Mutational analysis of a minibinder against a CRISPR-associated protein

The target is a CRISPR-associated protein from Eubacteriales.

Target sequence: MFLNFSNHPSDRWNKAQRQAAERYGEIRDVPFPDVPSLAKTEEITILANQYSERIIRQHPDCVMCQGEFTLTMAVVRRLQKAGILCVCACSERRAVEEHMSDGTTKKTAIFEFVQFRPYEKNRRNVENDKGIKV

Starting binder sequence: GGKNILDNPKIKKKYEKLISKIAKKEYGMSDKEAKEFTKESIKSLKKIGFKPSSTARTILKNLLKLFREDFKERLAKQ

Predicted structure:
């Protein structure tokens, strides 16, 4: 099972991104919470504990963690400690030019999915997983 | 350890009213469901050490989304 913990609902993904996630099985969305800019670290810890516990209970094979940095980091640390693979979506920005019928040129940016990249593991987590060499 | 802020009756009543309103108006719960959800949500907030703050409303809404899924799961077992 691929668990999408991000601000990007999976029904909005292009085919390439959906196919990459489906390598891990069905896709389930857990919306990333709205994190206030004035939130205290203690409040981030509460959210991280509550979200991580419910994510771990679902036994995902892979979790996309992508949202507010401090909460994302806190959740990734907890999921990695539980032996869960954490990734983020990597995309490339491309400029596309359209030649309009009125003779003008419209420039837009598109974002093309490239890969899910694993978050770097904490050294303590690597030591706890001694039986699994990567 | 210390005494939970939600043990204060005035603060507890304030949050009960807020949670019940969200349950009915945003989650579409019946009066009976909203009462049970509110009671369970207050219990959960005490257990996790939830504290009032300037950001408490947003943090509460995030937690209530999780508690709503817990509530739905428990009802499905009945």
């Amino acid at each position: 099972m691929f668990l999408n913990f991000s601000n990007h609902p999976s029904d909005r993904w292009n085919k390439a991104q959906r196919q990459a996630a489906e390598r891990y099985g069905e896709i389930r969305d857990v919306p990333f919470p709205d994190v206030p800019s004035l939130a205290k670290t203690e409040e981030i810890t509460i959210l991280a504990n509550q979200y991580s516990e419910r994510i771990i209970r679902q036994h995902p094979d892979c979790v996309m963690c992508q949202g507010e940095f401090t909460l994302t980091m806190a959740v990734v640390r907890r999921l990695q400690k539980a032996g869960i693979l954490c990734v983020c979506a990597c995309s490339e920005r491309r400029a596309v030019e359209e030649h309009m019928s009125d003779g003008t040129t419209k420039k837009t940016a598109i974002f093309e999915f490239v890969q899910f990249r694993p978050y770097e593991k904490n050294r303590r987590n690597v030591e706890n997983d001694k039986g699994i060499k990567v | 350890g210390g005494k939970n802020i939600l043990d204060n009756p005035k603060i507890k009543k304030k949050y009960e009213k807020l949670i019940s309103k969200i349950a009915k108006k945003e989650y579409g719960m019946s009066d009976k469901e909203a009462k049970e959800f509110t009671k369970e949500s207050i219990k959960s907030l005490k257990k996790i050490g939830f504290k009032p703050s300037s950001t408490a409303r947003t943090i509460l809404k995030n937690l209530l989304k999780l508690f709503r899924e817990d509530f739905k799961e428990r009802l499905a077992k009945q």

All structures and binding effects described here are computed predictions, not laboratory measurements.

Mutating alanine 56 to methionine in the binder sharply lowers its predicted affinity. Ala56, in the third helix, only grazes the target's Glu43, and methionine finds no lasting contact. The longer side chain may be hard to accommodate, but the contacts do not explain so large a loss. The starting binder remains the current lead.

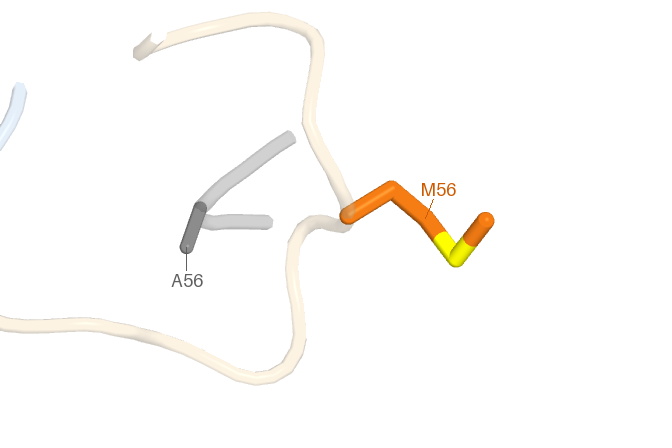
Alanine 56 to methionine, with the old binder overlaid on the new pose, the old side chain gray and the new one orange; target residues, blue in close-ups, are too distant to appear. Dashes in these pictures mark polar contacts in a single prediction; the text follows the consensus of the predictions, so the two can differ.

In the asparagine 62 to glycine variant, predicted binding is stronger than in the current lead. Asn62, in the third helix, rests against the target's Pro33 and hydrogen bonds to the backbone of Asp34. Glycine trades these contacts for a hydrogen bond from its own backbone to the target's Tyr51, perhaps because removing the side chain lets the helix approach more closely. This design becomes the current lead.

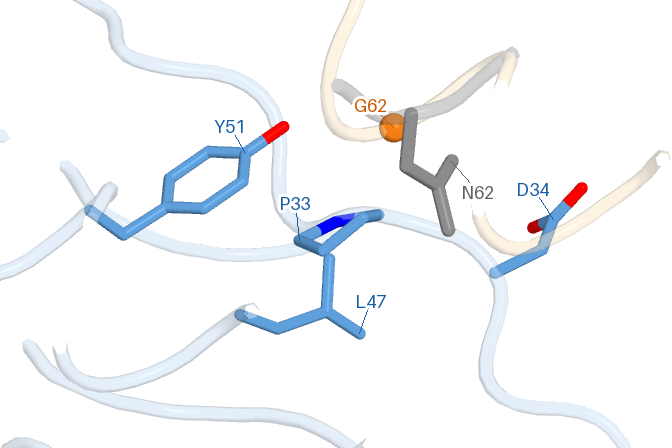
Asparagine 62 to glycine, with target Pro33, Asp34, Leu47 and Tyr51.

For isoleucine 48 to asparagine, lysine 65 to arginine and phenylalanine 67 to tryptophan together, the computed verdict is favorable. Asn48, in the second helix, keeps isoleucine's contact with the target's Gln50 and adds a hydrogen bond. In the third helix, Trp67 lies against and hydrogen bonds to the same glutamine, which phenylalanine only brushes. Arg65 exchanges lysine's faint contact with target Tyr51 for packing against Pro31. Polar partners plausibly suit the Gln50 amide, although no single mutation can be credited. All three are carried forward.

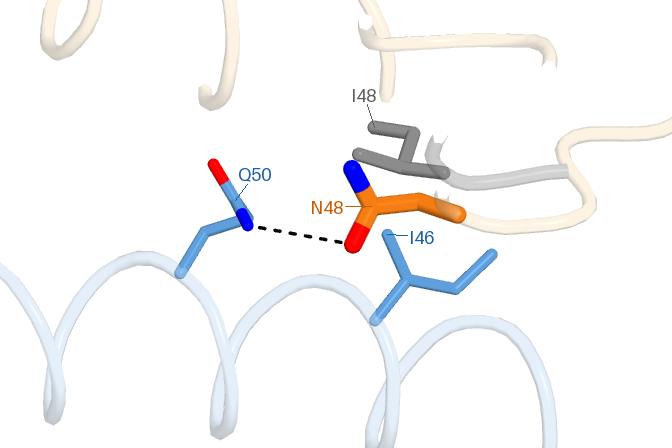
Isoleucine 48 to asparagine, with target Ile46 and Gln50.

Within the binder, changing glutamate 40 to aspartate, serine 53 to threonine and threonine 55 to alanine decreases predicted affinity. Position 40 has no stable target contact in either form. Loop residue 53 keeps its hydrogen bond to the target's Glu43 and now also leans on it. In the third helix, Ala55 still meets target Pro36 and Ala39 but loses threonine's Leu38 contact and Glu43 hydrogen bond, which may contribute to the decline. The mutations are dropped.

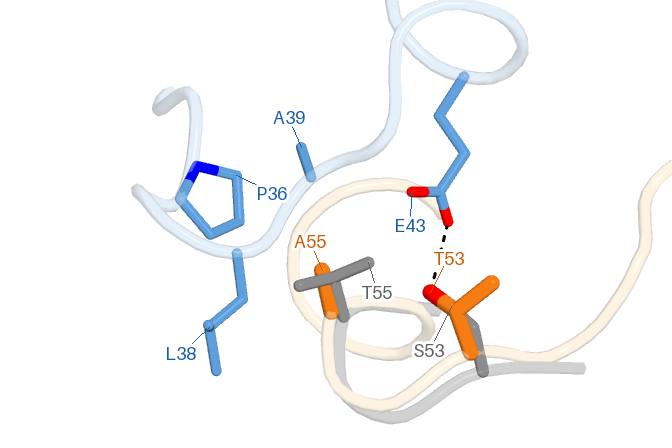
Threonine 55 to alanine and serine 53 to threonine, with target Pro36, Leu38, Ala39 and Glu43.

In silico, combining asparagine 4 to leucine, serine 53 to threonine and threonine 55 to serine reduces affinity relative to the current lead. Position 4 stays off the interface, and Thr53 again bonds to and rests on the target's Glu43. Ser55 hydrogen bonds to the target's Ala39 backbone instead of Glu43 and loses Leu38, while binder Ile59 loses target Pro36. The methyl group of Thr55 may help organize this patch, but its effect is not isolated.

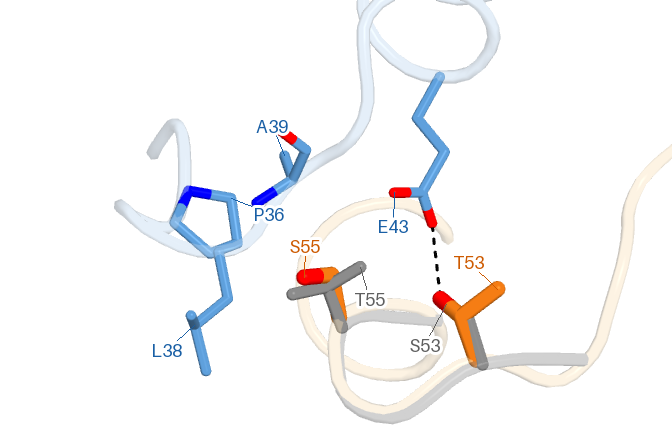
Threonine 55 to serine and serine 53 to threonine, with target Pro36, Leu38, Ala39 and Glu43.

On its own, serine 53 to threonine lowers predicted affinity. Both residues hydrogen bond to the target's Glu43, so the contacts offer no explanation, though a branched side chain may fit the loop less well. This mutation could account for some of the loss in the preceding two designs, and Ser53 is retained.

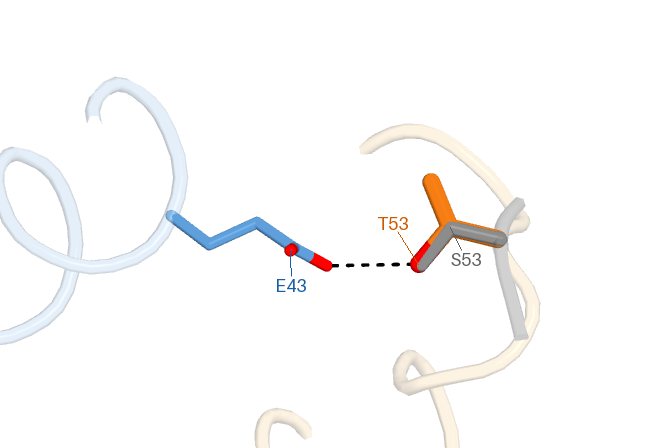
Serine 53 to threonine, with target Glu43.

Introducing the lysine 3 to glutamate mutation leaves predicted affinity about the same. Neither residue engages the target from this loop near the binder's N-terminus, which probably explains why the charge reversal is tolerated. The current lead keeps Lys3.

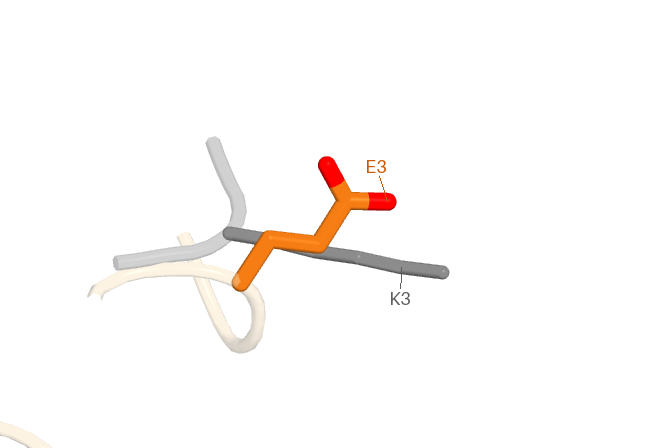
Lysine 3 to glutamate, with no target residue near enough to be shown.

In the threonine 58 to leucine variant, modelled binding is weaker than in the current lead. Thr58, in the third helix, sits against Asp34 and Pro36 of a target loop, whereas leucine reaches only Pro36. A small polar side chain appears to be a better neighbor for the acidic Asp34 than a larger hydrophobic one.

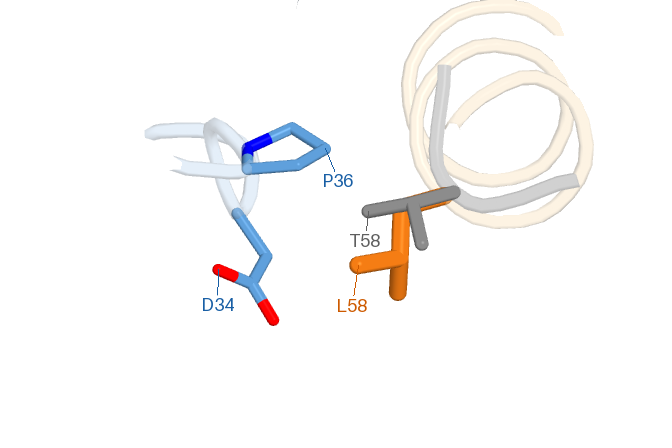
Threonine 58 to leucine, with target Asp34 and Pro36.

For serine 53 to threonine, threonine 55 to serine and glycine 62 to serine, the predicted verdict is strongly unfavorable. Thr53 keeps its bond to the target's Glu43, while Ser55 again gives up Glu43 and Leu38 and bonds to the Ala39 backbone. Ser62 loses glycine's hydrogen bond to target Tyr51 and only skims that residue, Pro33, Asp34 and Leu47. New packing between binder Glu69 and target Arg54 does not compensate. Even a small side chain at position 62 may hinder close approach, though it is not tested alone.

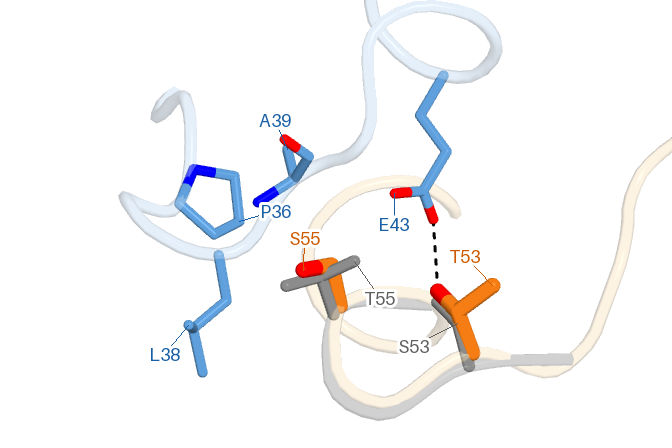
Threonine 55 to serine and serine 53 to threonine, with target Pro36, Leu38, Ala39 and Glu43.

Within the binder, the asparagine 48 to glutamine change does not appreciably alter predicted affinity. The longer amide preserves the packing and hydrogen bond with the target's Gln50 and also reaches Ile46, without evident benefit. Either amide seems to serve, and Asn48 stays.

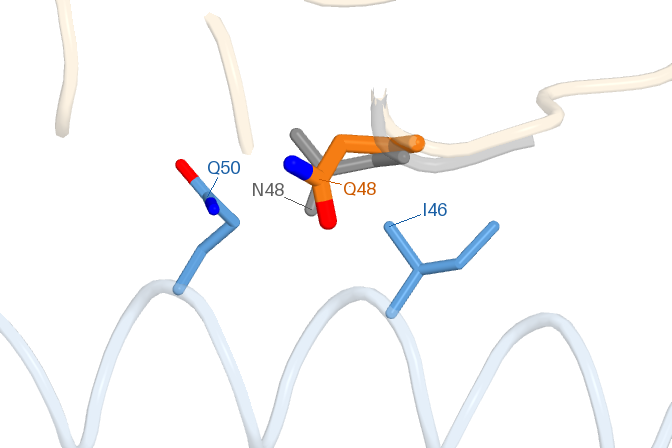
Asparagine 48 to glutamine, with target Ile46 and Gln50.

In silico, the design with threonine 55 to valine, threonine 58 to asparagine and leucine 66 to phenylalanine falls far below the current lead in affinity. No reliable bound arrangement emerges, so its contacts are unknown. Valine lacks the hydroxyl that Thr55 offers the target's Glu43, and asparagine reshapes the surface facing Asp34 and Pro36. Phenylalanine may also crowd the site where Leu66 meets target Gln50, Tyr51 and Arg54. Any of these could contribute.

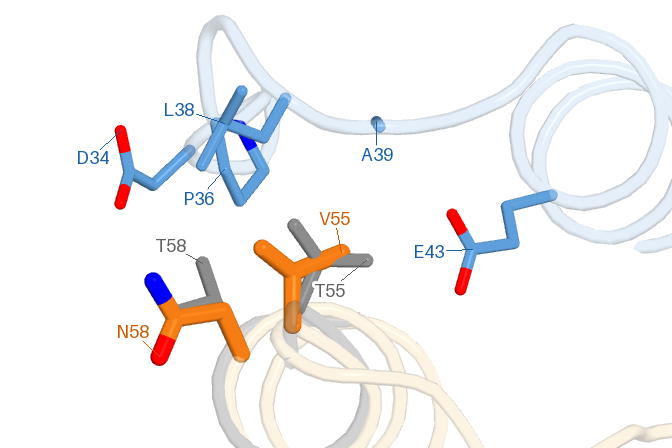
Threonine 55 to valine and threonine 58 to asparagine, with target Asp34, Pro36, Leu38, Ala39 and Glu43.

Changing glutamate 73 to lysine keeps predicted affinity roughly unchanged. Glu73, late in the third helix, forms a salt bridge with the target's Arg54, and lysine makes no persistent contact. The bridge appears dispensable, possibly because binder Asp70 also pairs with Arg54. The mutation is not adopted.

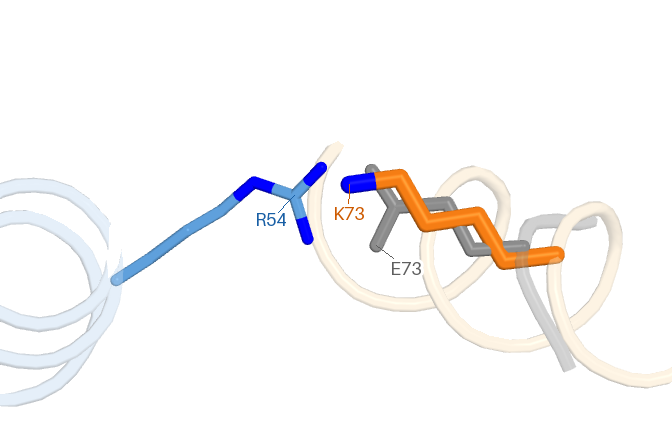
Glutamate 73 to lysine, with target Arg54.

Introducing asparagine 48 to glycine, tryptophan 67 to phenylalanine and glutamate 69 to valine greatly lowers predicted affinity. Gly48 scarcely reaches the target's Ile46 and Gln50, Phe67 lies against Gln50 and Arg54 without hydrogen bonding, and Val69 loses glutamate's marginal contact with Arg54. Elsewhere, binder Thr55, Leu63 and Glu73 lose target Ala39, Ile46 and Arg54, respectively. Binder Ser44 gains hydrogen bonds to target Gln50 and Arg54, and Glu73 pairs with target Arg28. The pattern suggests that the binder shifts, perhaps because positions 48 and 67 no longer bond to Gln50.

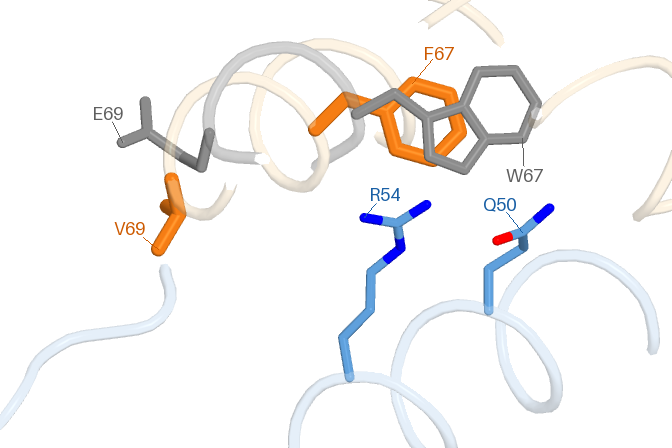
Tryptophan 67 to phenylalanine and glutamate 69 to valine, with target Gln50 and Arg54.

In the leucine 63 to arginine variant, binding is expected to be far weaker than in the current lead. Leu63, midway along the third helix, nestles against Ile46, Leu47 and Gln50 of a target helix. With arginine, the binder cannot be placed with confidence. A long charged side chain probably fits poorly on this largely hydrophobic patch.

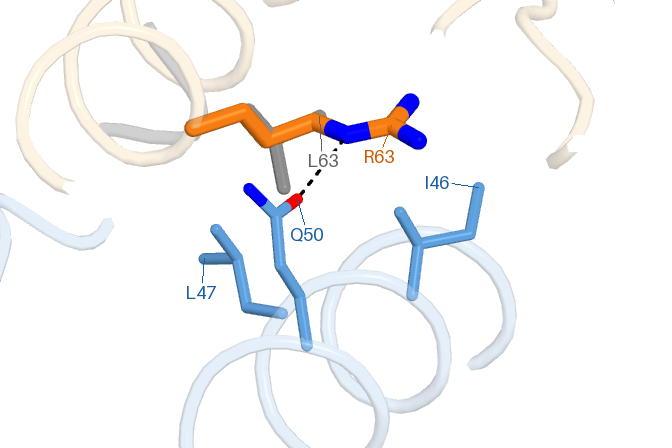
Leucine 63 to arginine, with target Ile46, Leu47 and Gln50.

For serine 53 to threonine, leucine 63 to glutamine and glutamate 69 to lysine, the computed verdict is strongly unfavorable. The complex is too uncertain for contacts to be assigned. Glutamine puts a polar group where leucine meets the target's Ile46 and Leu47, a plausible cost. However, Thr53 is already unfavorable alone, and Lys69 may bring positive charge near target Arg54.

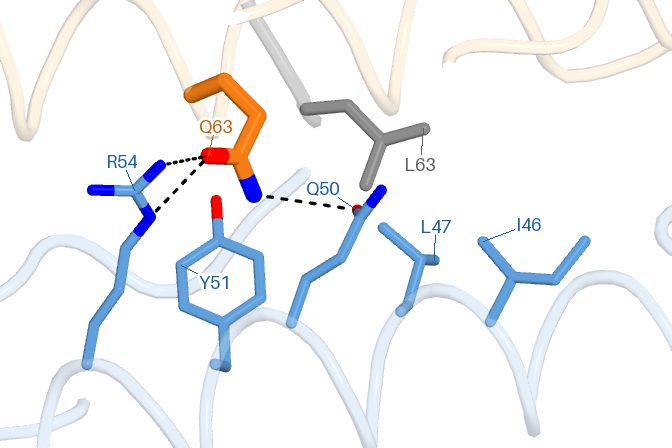
Leucine 63 to glutamine, with target Ile46, Leu47, Gln50, Tyr51 and Arg54.

Within the binder, changing asparagine 48 to glutamine, leucine 63 to phenylalanine and aspartate 70 to tyrosine steeply decreases predicted affinity. Again, no dependable binding geometry results. Gln48 is tolerated alone, which points toward the other mutations. Phenylalanine may be too bulky for the Leu63 site, and tyrosine cannot reproduce the salt bridges from Asp70 to the target's Arg54 and Arg57.

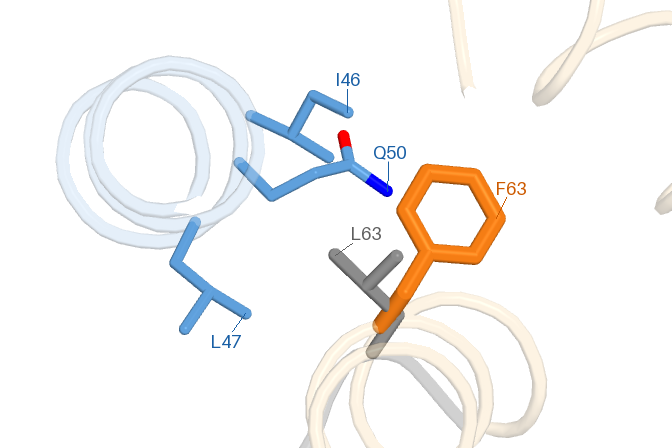
Leucine 63 to phenylalanine, with target Ile46, Leu47 and Gln50.

In silico, the affinity of the glutamate 69 to aspartate variant is on par with the current lead. Both acids make only glancing contact with the target's Arg54, so shortening the side chain probably changes little. Glu69 is retained.

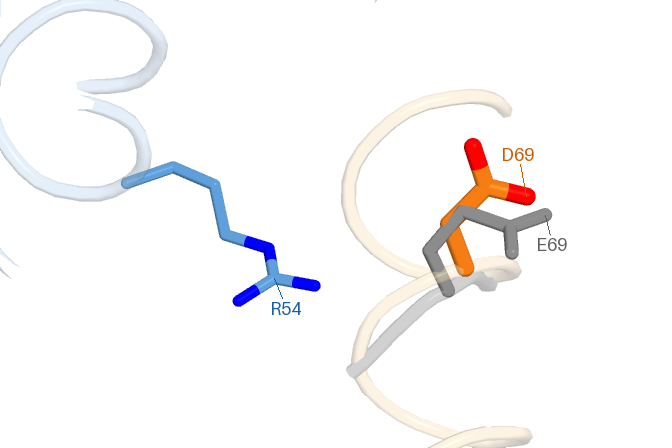
Glutamate 69 to aspartate, with target Arg54.

The best design overall combines isoleucine 48 to asparagine, asparagine 62 to glycine, lysine 65 to arginine and phenylalanine 67 to tryptophan. It is predicted to bind far better than the starting binder, and its interface is modelled with confidence.

Final binder sequence: GGKNILDNPKIKKKYEKLISKIAKKEYGMSDKEAKEFTKESIKSLKKNGFKPSSTARTILKGLLRLWREDFKERLAKQ

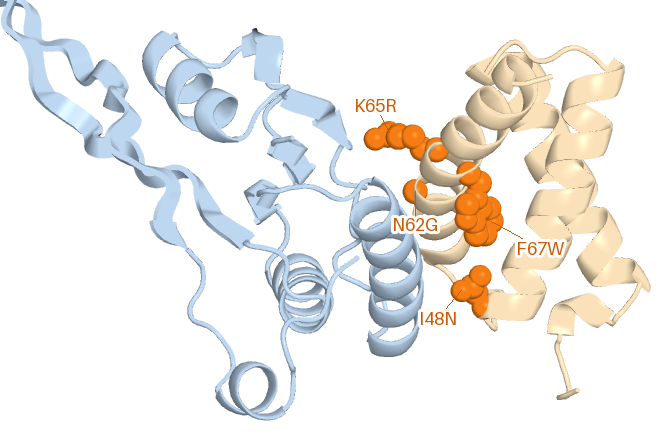
The final complex, with the target pale blue, the binder pale orange and side chains that differ from the start as orange spheres.

Against this target, the predictions favor a binder whose third helix supplies most of the interface, with aliphatic Ile59, Leu63 and Leu66 covering the target surface around Ile46, Leu47 and Tyr51. Of these, Leu63 has the clearest support, as every design with a charged, polar or aromatic replacement fares much worse. Glycine is favored at position 62, where the backbone can bond to target Tyr51. The small hydroxyl-bearing residues Ser53, Thr55 and Thr58 suit the target's Glu43 and the loop from Asp34 to Ala39. An amide at 48 and tryptophan at 67 provide hydrogen bonds to target Gln50, although their benefit is seen only jointly with Arg65. Asp70 complements the target's Arg54 and Arg57 but is not tested alone.

The predictions tolerate charge reversal at binder position 3 or 73 and a shorter acid at 69. They argue against threonine at 53, methionine at 56, leucine at 58 and replacement of Leu63 or Gly62, and, less directly, against giving up the hydrogen bonds to the target's Glu43 and Gln50.